A nanobody against a Sphingomonas plasmid stabilization protein

The surface we are looking at is a mostly helical face of a plasmid stabilization protein from an unclassified Sphingomonas. It has a hydrophobic middle, charged side chains around it, and a tryptophan on a strand at one edge. A nanobody covers it using all three CDR loops and part of its framework. Nothing here is measured: the complexes are predicted, and effects on binding are judged from those models.

The target sequence: MILRWSQTARDDLTDILLHIAADDPAMALRFIDGLTTVGEALLDAPRGYPIVDGIRAKNIRRRSYRGYGLYYRVMGERLTILRVLHGARDVHSLLDKNPATD

The starting nanobody: QVQLVETGGGLVQAGGSLRLSCAASGNDFRRRTSGWFRQAPGKQRELVAAILPNGSRTYADSVKGRFTISRDNTKGSVYLQMNSLKPEDTAVYYCAAPLGTVREGPQEYWGRGTQVTVSS

The two are predicted to dock like this:
Amino acid sequence: MILRWSQTARDDLTDILLHIAADDPAMALRFIDGLTTVGEALLDAPRGYPIVDGIRAKNIRRRSYRGYGLYYRVMGERLTILRVLHGARDVHSLLDKNPATD
Amino acid sequence: QVQLVETGGGLVQAGGSLRLSCAASGNDFRRRTSGWFRQAPGKQRELVAAILPNGSRTYADSVKGRFTISRDNTKGSVYLQMNSLKPEDTAVYYCAAPLGTVREGPQEYWGRGTQVTVSS
């Protein structure tokens, strides 16, 4: 199984880094390192995290890390991290962005 | 013992180029988030560029298109190529990374900094 970060998820990570670095540069580096590590570790249990309910797209799962959700999908031999979003407040952005994956 | 060492700073005229290098002793930049920061006199230290473990890169708006961060996993070094330098780029440039020790969790390590001075 191959892990992939979508371009949107890569942008989410860099946006988070810039946001934290504005106030705490050292924390920004540690936090992003941790988020990335957690994302790579999804391969250890690809279906071990809950499916997100109440959205149109199917088979999107979420793993939480320190106030952020890593949203991903397993299809065949690929695990794709689709978004990295702060809290549940950004779930609507994911819904709006994924109508074509149905 | 982890030590970060920056090199490549100096005095350059506006429009010129410099290449900064950062090396870590006793540890390895491979697969770690690494960044370049700068601090001008009387200002707060600000992020200039970062490279993430997945290879994604980001830049401060003020340097985008002029600066390029890169990493050599063979040497364990991180670089900042600075082109089209402006007087406002004058600062001490610091390399930083969350490098591991035997303690739990990464700790950020900072270099001593290298001075970059851009004259008009």

Numbering runs sequentially along each chain, without an antibody scheme. At the outset, the nanobody's CDR1 meets target L29 and D33, its CDR2 reaches from target W5 to L18 and across to I32 and T36, and its CDR3 lies over target A26 to D33. Each trial mutates the parent sequence, meaning the best design so far, and is compared with it.

1. T33G/A96M comes out far behind in the prediction. In the parent, CDR1's T33 rests on target L29 and hydrogen-bonds to target D33, while A96 in CDR3 only grazes that leucine. Glycine removes a side chain and methionine adds bulk, but the model cannot place this variant reliably, so the cause stays open.

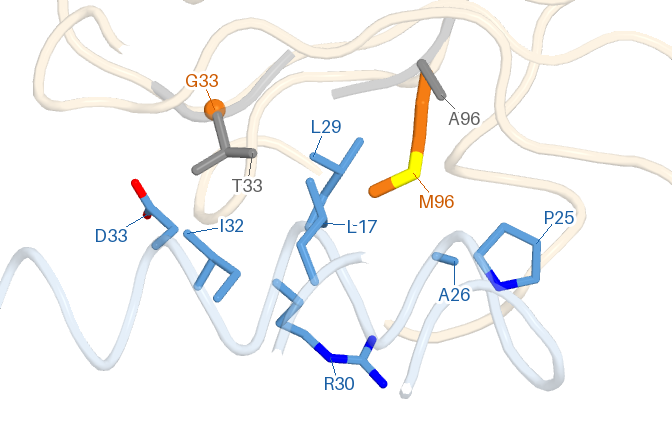
T33G/A96M near target L29 and D33, with old side chains in gray, new ones in orange and target residues in blue. In every panel, a dashed line is a polar contact in that particular model; some don't hold up in repeat predictions, and the text doesn't count them.

2. G35M/S56R/P98Y is predicted to be strongly deleterious, and no dependable complex emerges. Binder G35 and P98 both lie by target L29, where larger side chains may not fit. In CDR2, S56 hydrogen-bonds to target R10, so arginine could bring two positive charges together.

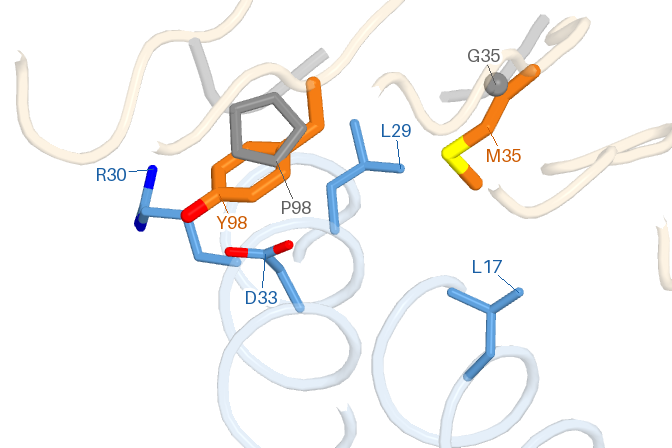
P98Y and G35M beside target L29, R30 and D33.

3. R57G/P98W is a much poorer predicted binder, again with an uncertain placement. Binder R57 hardly reaches target T14, whereas P98 sits against target L29, R30 and D33. Both aromatic replacements of this proline accompany large losses, suggesting that its compact ring matters.

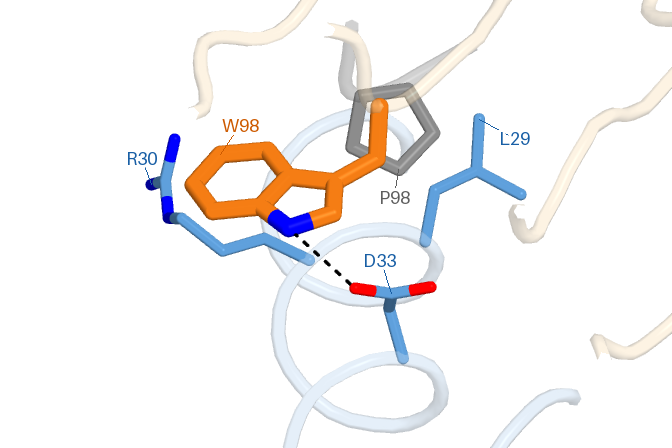
P98W with target L29, R30 and D33.

4. S34D/E108Y is predicted to be neutral. CDR1 position 34 stays marginal. In CDR3, tyrosine gives up the salt bridge to target R30 but adds packing on L29, while binder R32 gains polar contacts with target T36, T37 and E40. These changes may offset one another, and we keep the starting sequence.

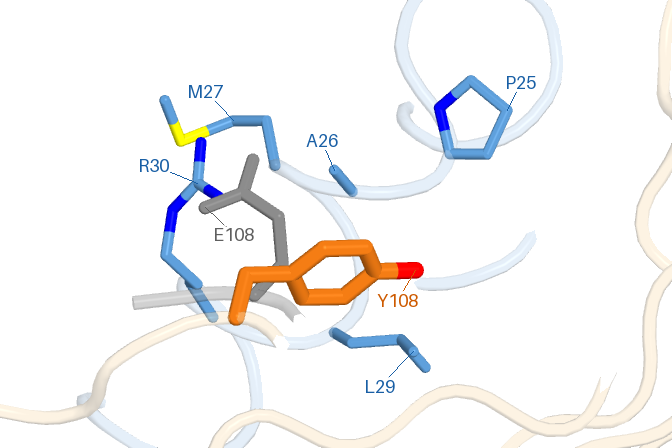
E108Y near target A26, L29 and R30.

5. R32L/G55W is predicted to weaken binding. Leucine cannot maintain CDR1's salt bridge to target D33, and the tryptophan in CDR2 finds no lasting contact. Packing on target T14, L17 and R30 also thins out, so the variant seems to lose contacts with nothing in return.

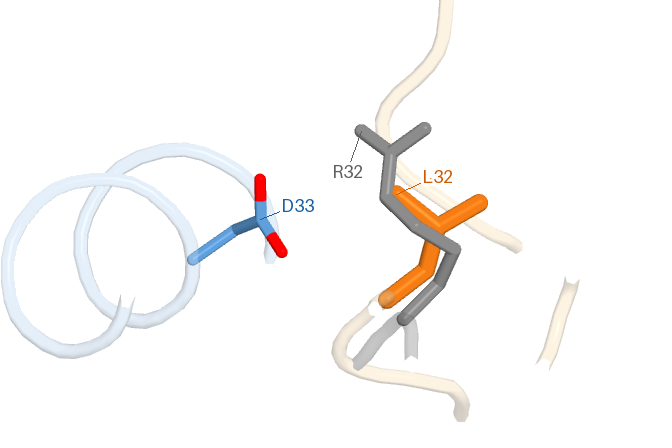
R32L next to target D33.

6. P53E/E108N comes out behind in the prediction. CDR2's proline, which lay against target T36, becomes a negative charge near target D33, a likely repulsion. Binder N108 trades the salt bridge with target R30 for a hydrogen bond to the A26 backbone, and binder T33 loses its backbone bond to D33.

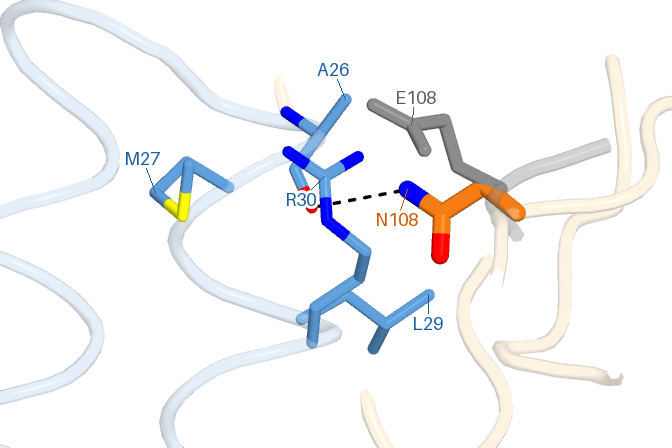
E108N near target A26 and R30.

7. R32K/S34I/L52I is a better predicted binder and becomes the parent sequence. Lysine keeps the salt bridge to target D33, and binder I34 makes no stable contact. In CDR2, I52 retains target L13, L17 and I32 but leaves T14, and neighbouring P53 eases off target T36. These contacts do not explain the gain.

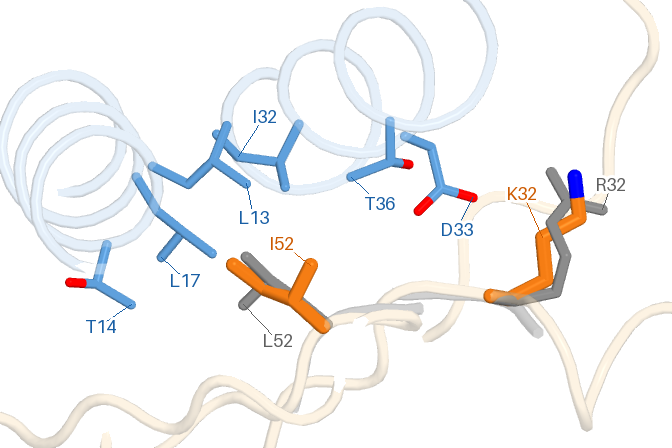
L52I and R32K with target L13, L17, I32 and D33.

8. T33N/S56K/T58I is predicted to weaken binding greatly, and the model settles on no clear arrangement. The mutations alter CDR1's hydrogen-bond partner for target D33, put lysine near target R10, and remove a CDR2 hydroxyl beside target T14. Any of them could be responsible.

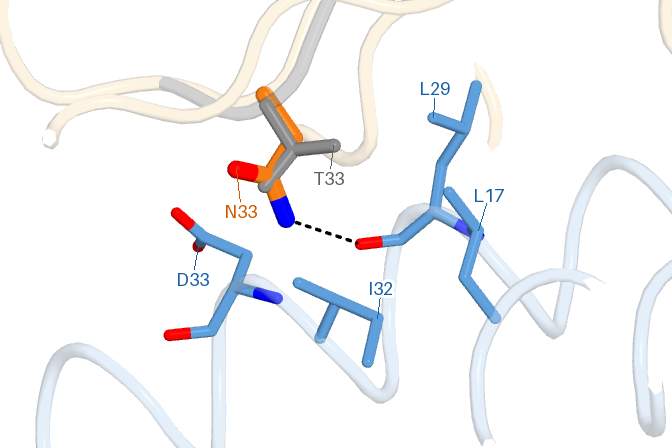
T33N beside target L29 and D33.

9. With T58V/E108L, the prediction falls far behind. Binder V58 keeps the contacts with target T14 and L18 and adds L17, but lacks threonine's hydroxyl. Binder L108 lies on target A26 and L29 and loses R30 altogether. Extra hydrophobic contact does not appear to repay the polar groups removed.

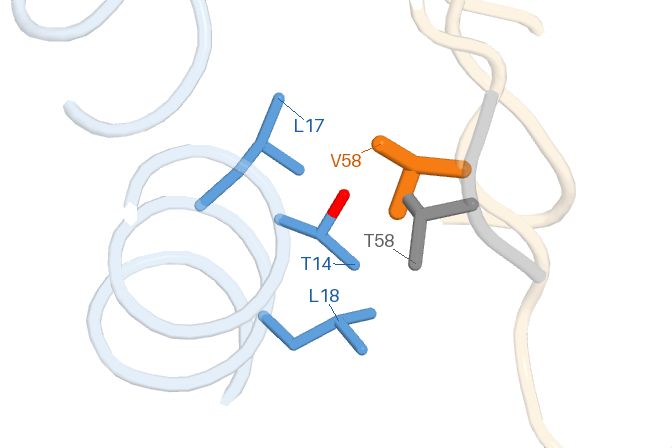
T58V against target T14, L17 and L18.

10. K32N/I52V/A96E is predicted to be deleterious. The binder's salt bridge to target D33 becomes a hydrogen bond, and the shorter V52 holds target I32 but no longer reaches L13 or L17. Binder E96 gains contact with target A26 and L29, though a charge probably suits those nonpolar neighbours poorly.

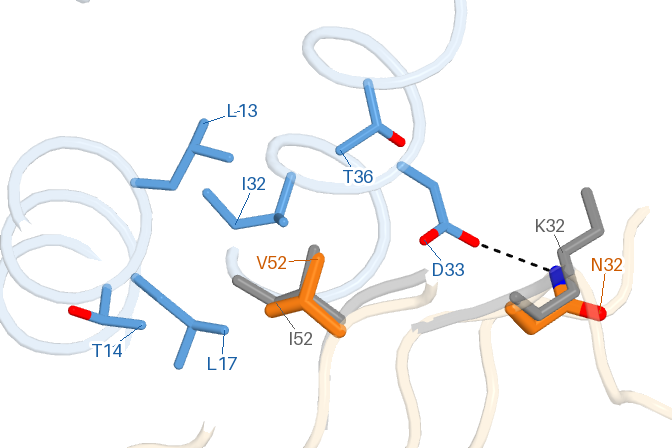
I52V and K32N with target L13, L17, I32 and D33.

11. P53G/N54D is a poorer predicted binder. In CDR2, D54 stays on target W5 and even forms a salt bridge with R10. However, G53 has no persistent contact, and binder T33 loses a hydrogen bond to target D33. Replacing proline with glycine may loosen the loop enough to outweigh the new charge pair.

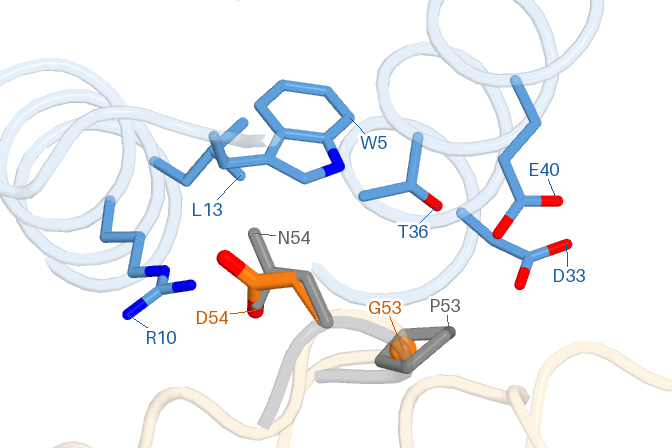
N54D and P53G near target W5, R10 and T36.

12. K32Y/I52V/P106Q comes out behind in the prediction. CDR3's Q106 stays on target R30 and adds a hydrogen bond to D33, but tyrosine forfeits the salt bridge to that aspartate, and binder T33 slips off target L29. Valine again misses target L13 and L17, echoing trial 10.

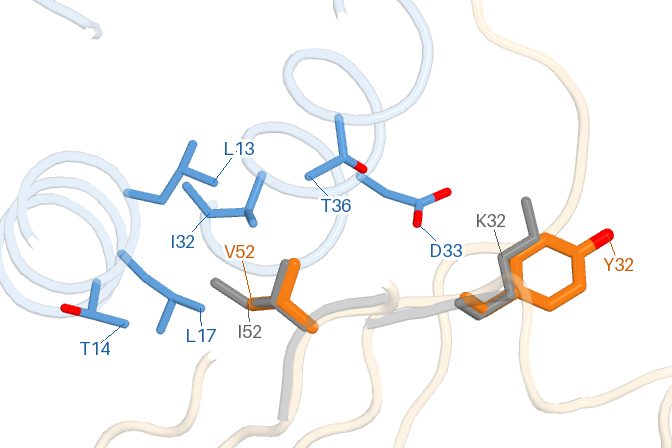
I52V and K32Y with target L13, L17, I32 and D33.

13. T33A/G55I is predicted to strengthen binding, and we carry both mutations forward. Binder A33 only brushes target L29 and D33. Position 55, previously without a stable contact, now packs against target W5, R10, L13 and T36 and makes a backbone hydrogen bond to R10. Binder A50 and I52 leave target L17 as L47 and T58 take it up, and T58 hydrogen-bonds to target T14. Filling the site by W5 is the likeliest source of the gain, although neither mutation is tested alone.

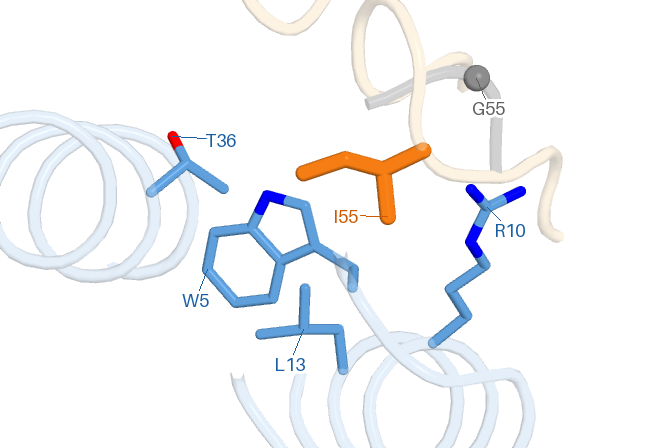
G55I among target W5, R10, L13 and T36.

14. A50M/E108F is predicted to be strongly deleterious. CDR2's M50 presses on target L17 and L29, which alanine only skimmed, and F108 touches target A26 and L29 just as the parent's glutamate now does. Meanwhile, binder I55 loses its backbone bond to target R10, and P98 loses target R30. The added bulk may shift the whole nanobody.

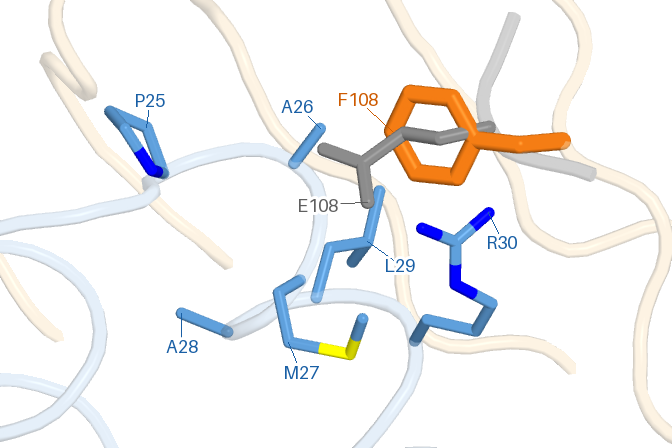
E108F near target A26, L29 and R30.

15. S56I/E108M is predicted to be beneficial and gives us a new parent sequence. Binder I56 covers target R10 and L13, taking over that packing from I55. Flexible M108 adds target R30 to its contacts with A26 and L29. Binder A33 settles onto target L29 and D33, and I52 reaches target T36. Both new side chains may profit from an arginine's nonpolar stem.

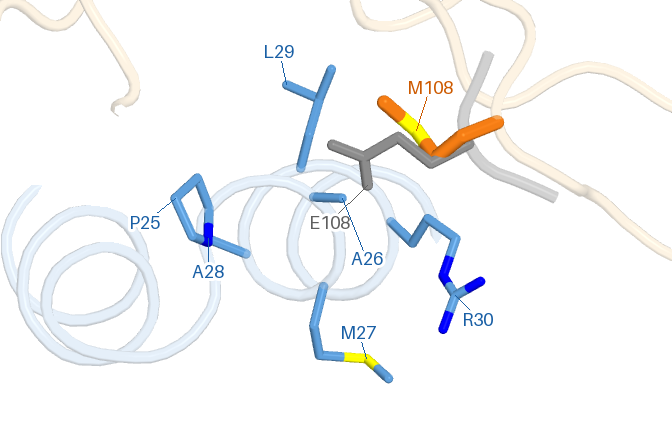
E108M against target A26, L29 and R30.

16. I55V/T58E is predicted to weaken binding. Binder V55 still touches target W5 and T36, but the backbone hydrogen bond to R10 disappears. Binder E58 keeps the packing while losing the hydrogen bond to target T14, and it places a charge by L17 and L18. Either lost bond could matter.

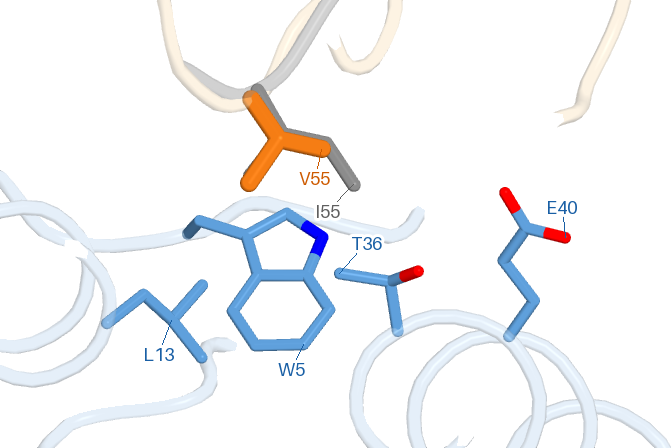
I55V near target W5 and T36.

17. A50L/P98D/M108L is a poorer predicted binder. Binder L50 gains packing on target L17, L29 and I32, and L108 keeps methionine's partners. But D98 abandons target L29 and R30 and sits close to the like-charged D33, a plausible penalty. Binder A33 also loses target L29.

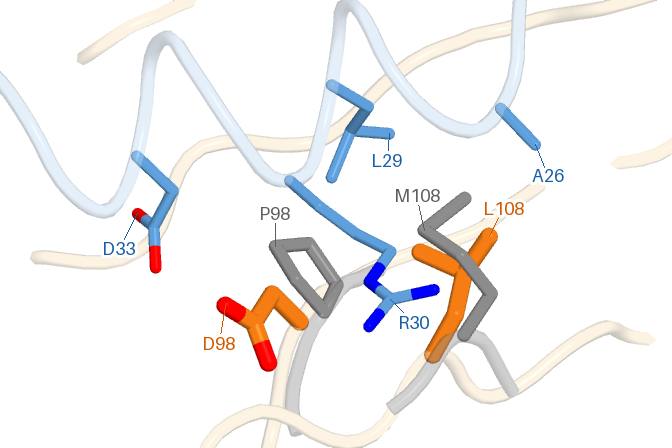
M108L and P98D with target A26, L29, R30 and D33.

18. I52A/I55L comes out far behind in the prediction, without a trustworthy model of the complex. In the parent, these two CDR2 isoleucines cover target W5, I32 and T36. Alanine removes much of one side chain and leucine moves the branch point of the other, which may spoil their joint fit.

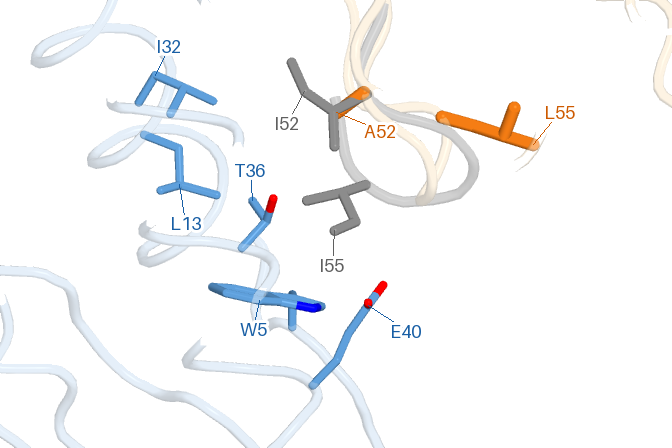
I55L and I52A near target W5, I32 and T36, with the variant superimposed on the parent's pose.

19. G35L/I55Q is predicted to be strongly deleterious, and its position on the target is unresolved. Leucine may crowd target L29, as methionine may in trial 2, while glutamine puts a polar amide where isoleucine packed against target W5.

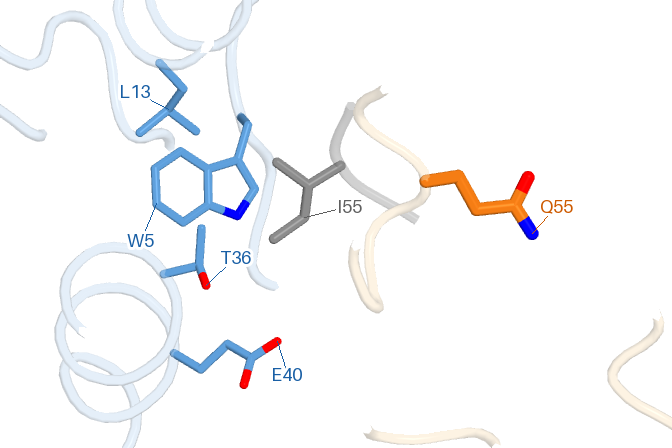
I55Q near target W5 and T36, with the variant overlaid on the parent's pose.

The best design is therefore the one from trial 15, carrying R32K/T33A/S34I/L52I/G55I/S56I/E108M. It is a far better predicted binder than the start, and its interface is modelled with confidence.

Its sequence: QVQLVETGGGLVQAGGSLRLSCAASGNDFRRKAIGWFRQAPGKQRELVAAIIPNIIRTYADSVKGRFTISRDNTKGSVYLQMNSLKPEDTAVYYCAAPLGTVREGPQMYWGRGTQVTVSS

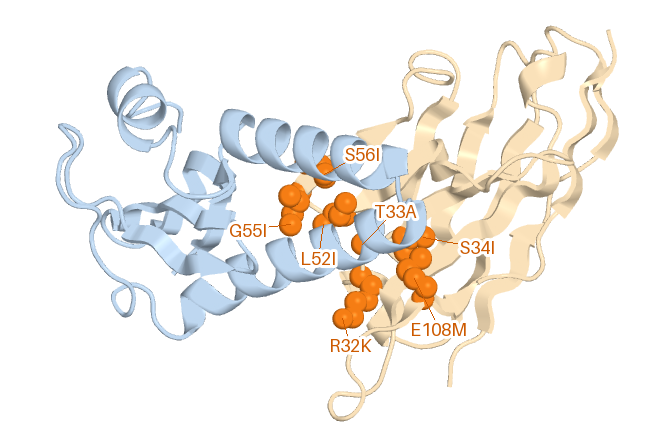
The final complex, with the target in pale blue, the nanobody in pale orange and side chains that differ from the start as orange spheres.

So what does this target want? Since mutations always come in groups, these are patterns the predictions favor. First comes branched hydrophobic packing from CDR2: isoleucines at binder positions 52, 55 and 56 cover target W5, R10, L13, I32 and T36, with a backbone hydrogen bond to R10. Threonine at binder position 58 suits a mixed site, bonding to target T14 while touching L17 and L18.

Around target L29, R30 and D33, the predictions favor compact A33 and P98 and flexible M108 on the binder. Its framework residues F37, L47 and W110 complete the cover over target L17, A21, P25, A26 and L29. A positive side chain at binder position 32 is worth keeping, although it is not among the final model's main contacts.

The predictions argue against enlarging binder G35 or A50, replacing P53 or P98, shortening I52, or exchanging I55 even for valine or leucine. They also disfavor acids at binder positions 53 and 98, near target D33, and positive charges at binder position 56, near target R10.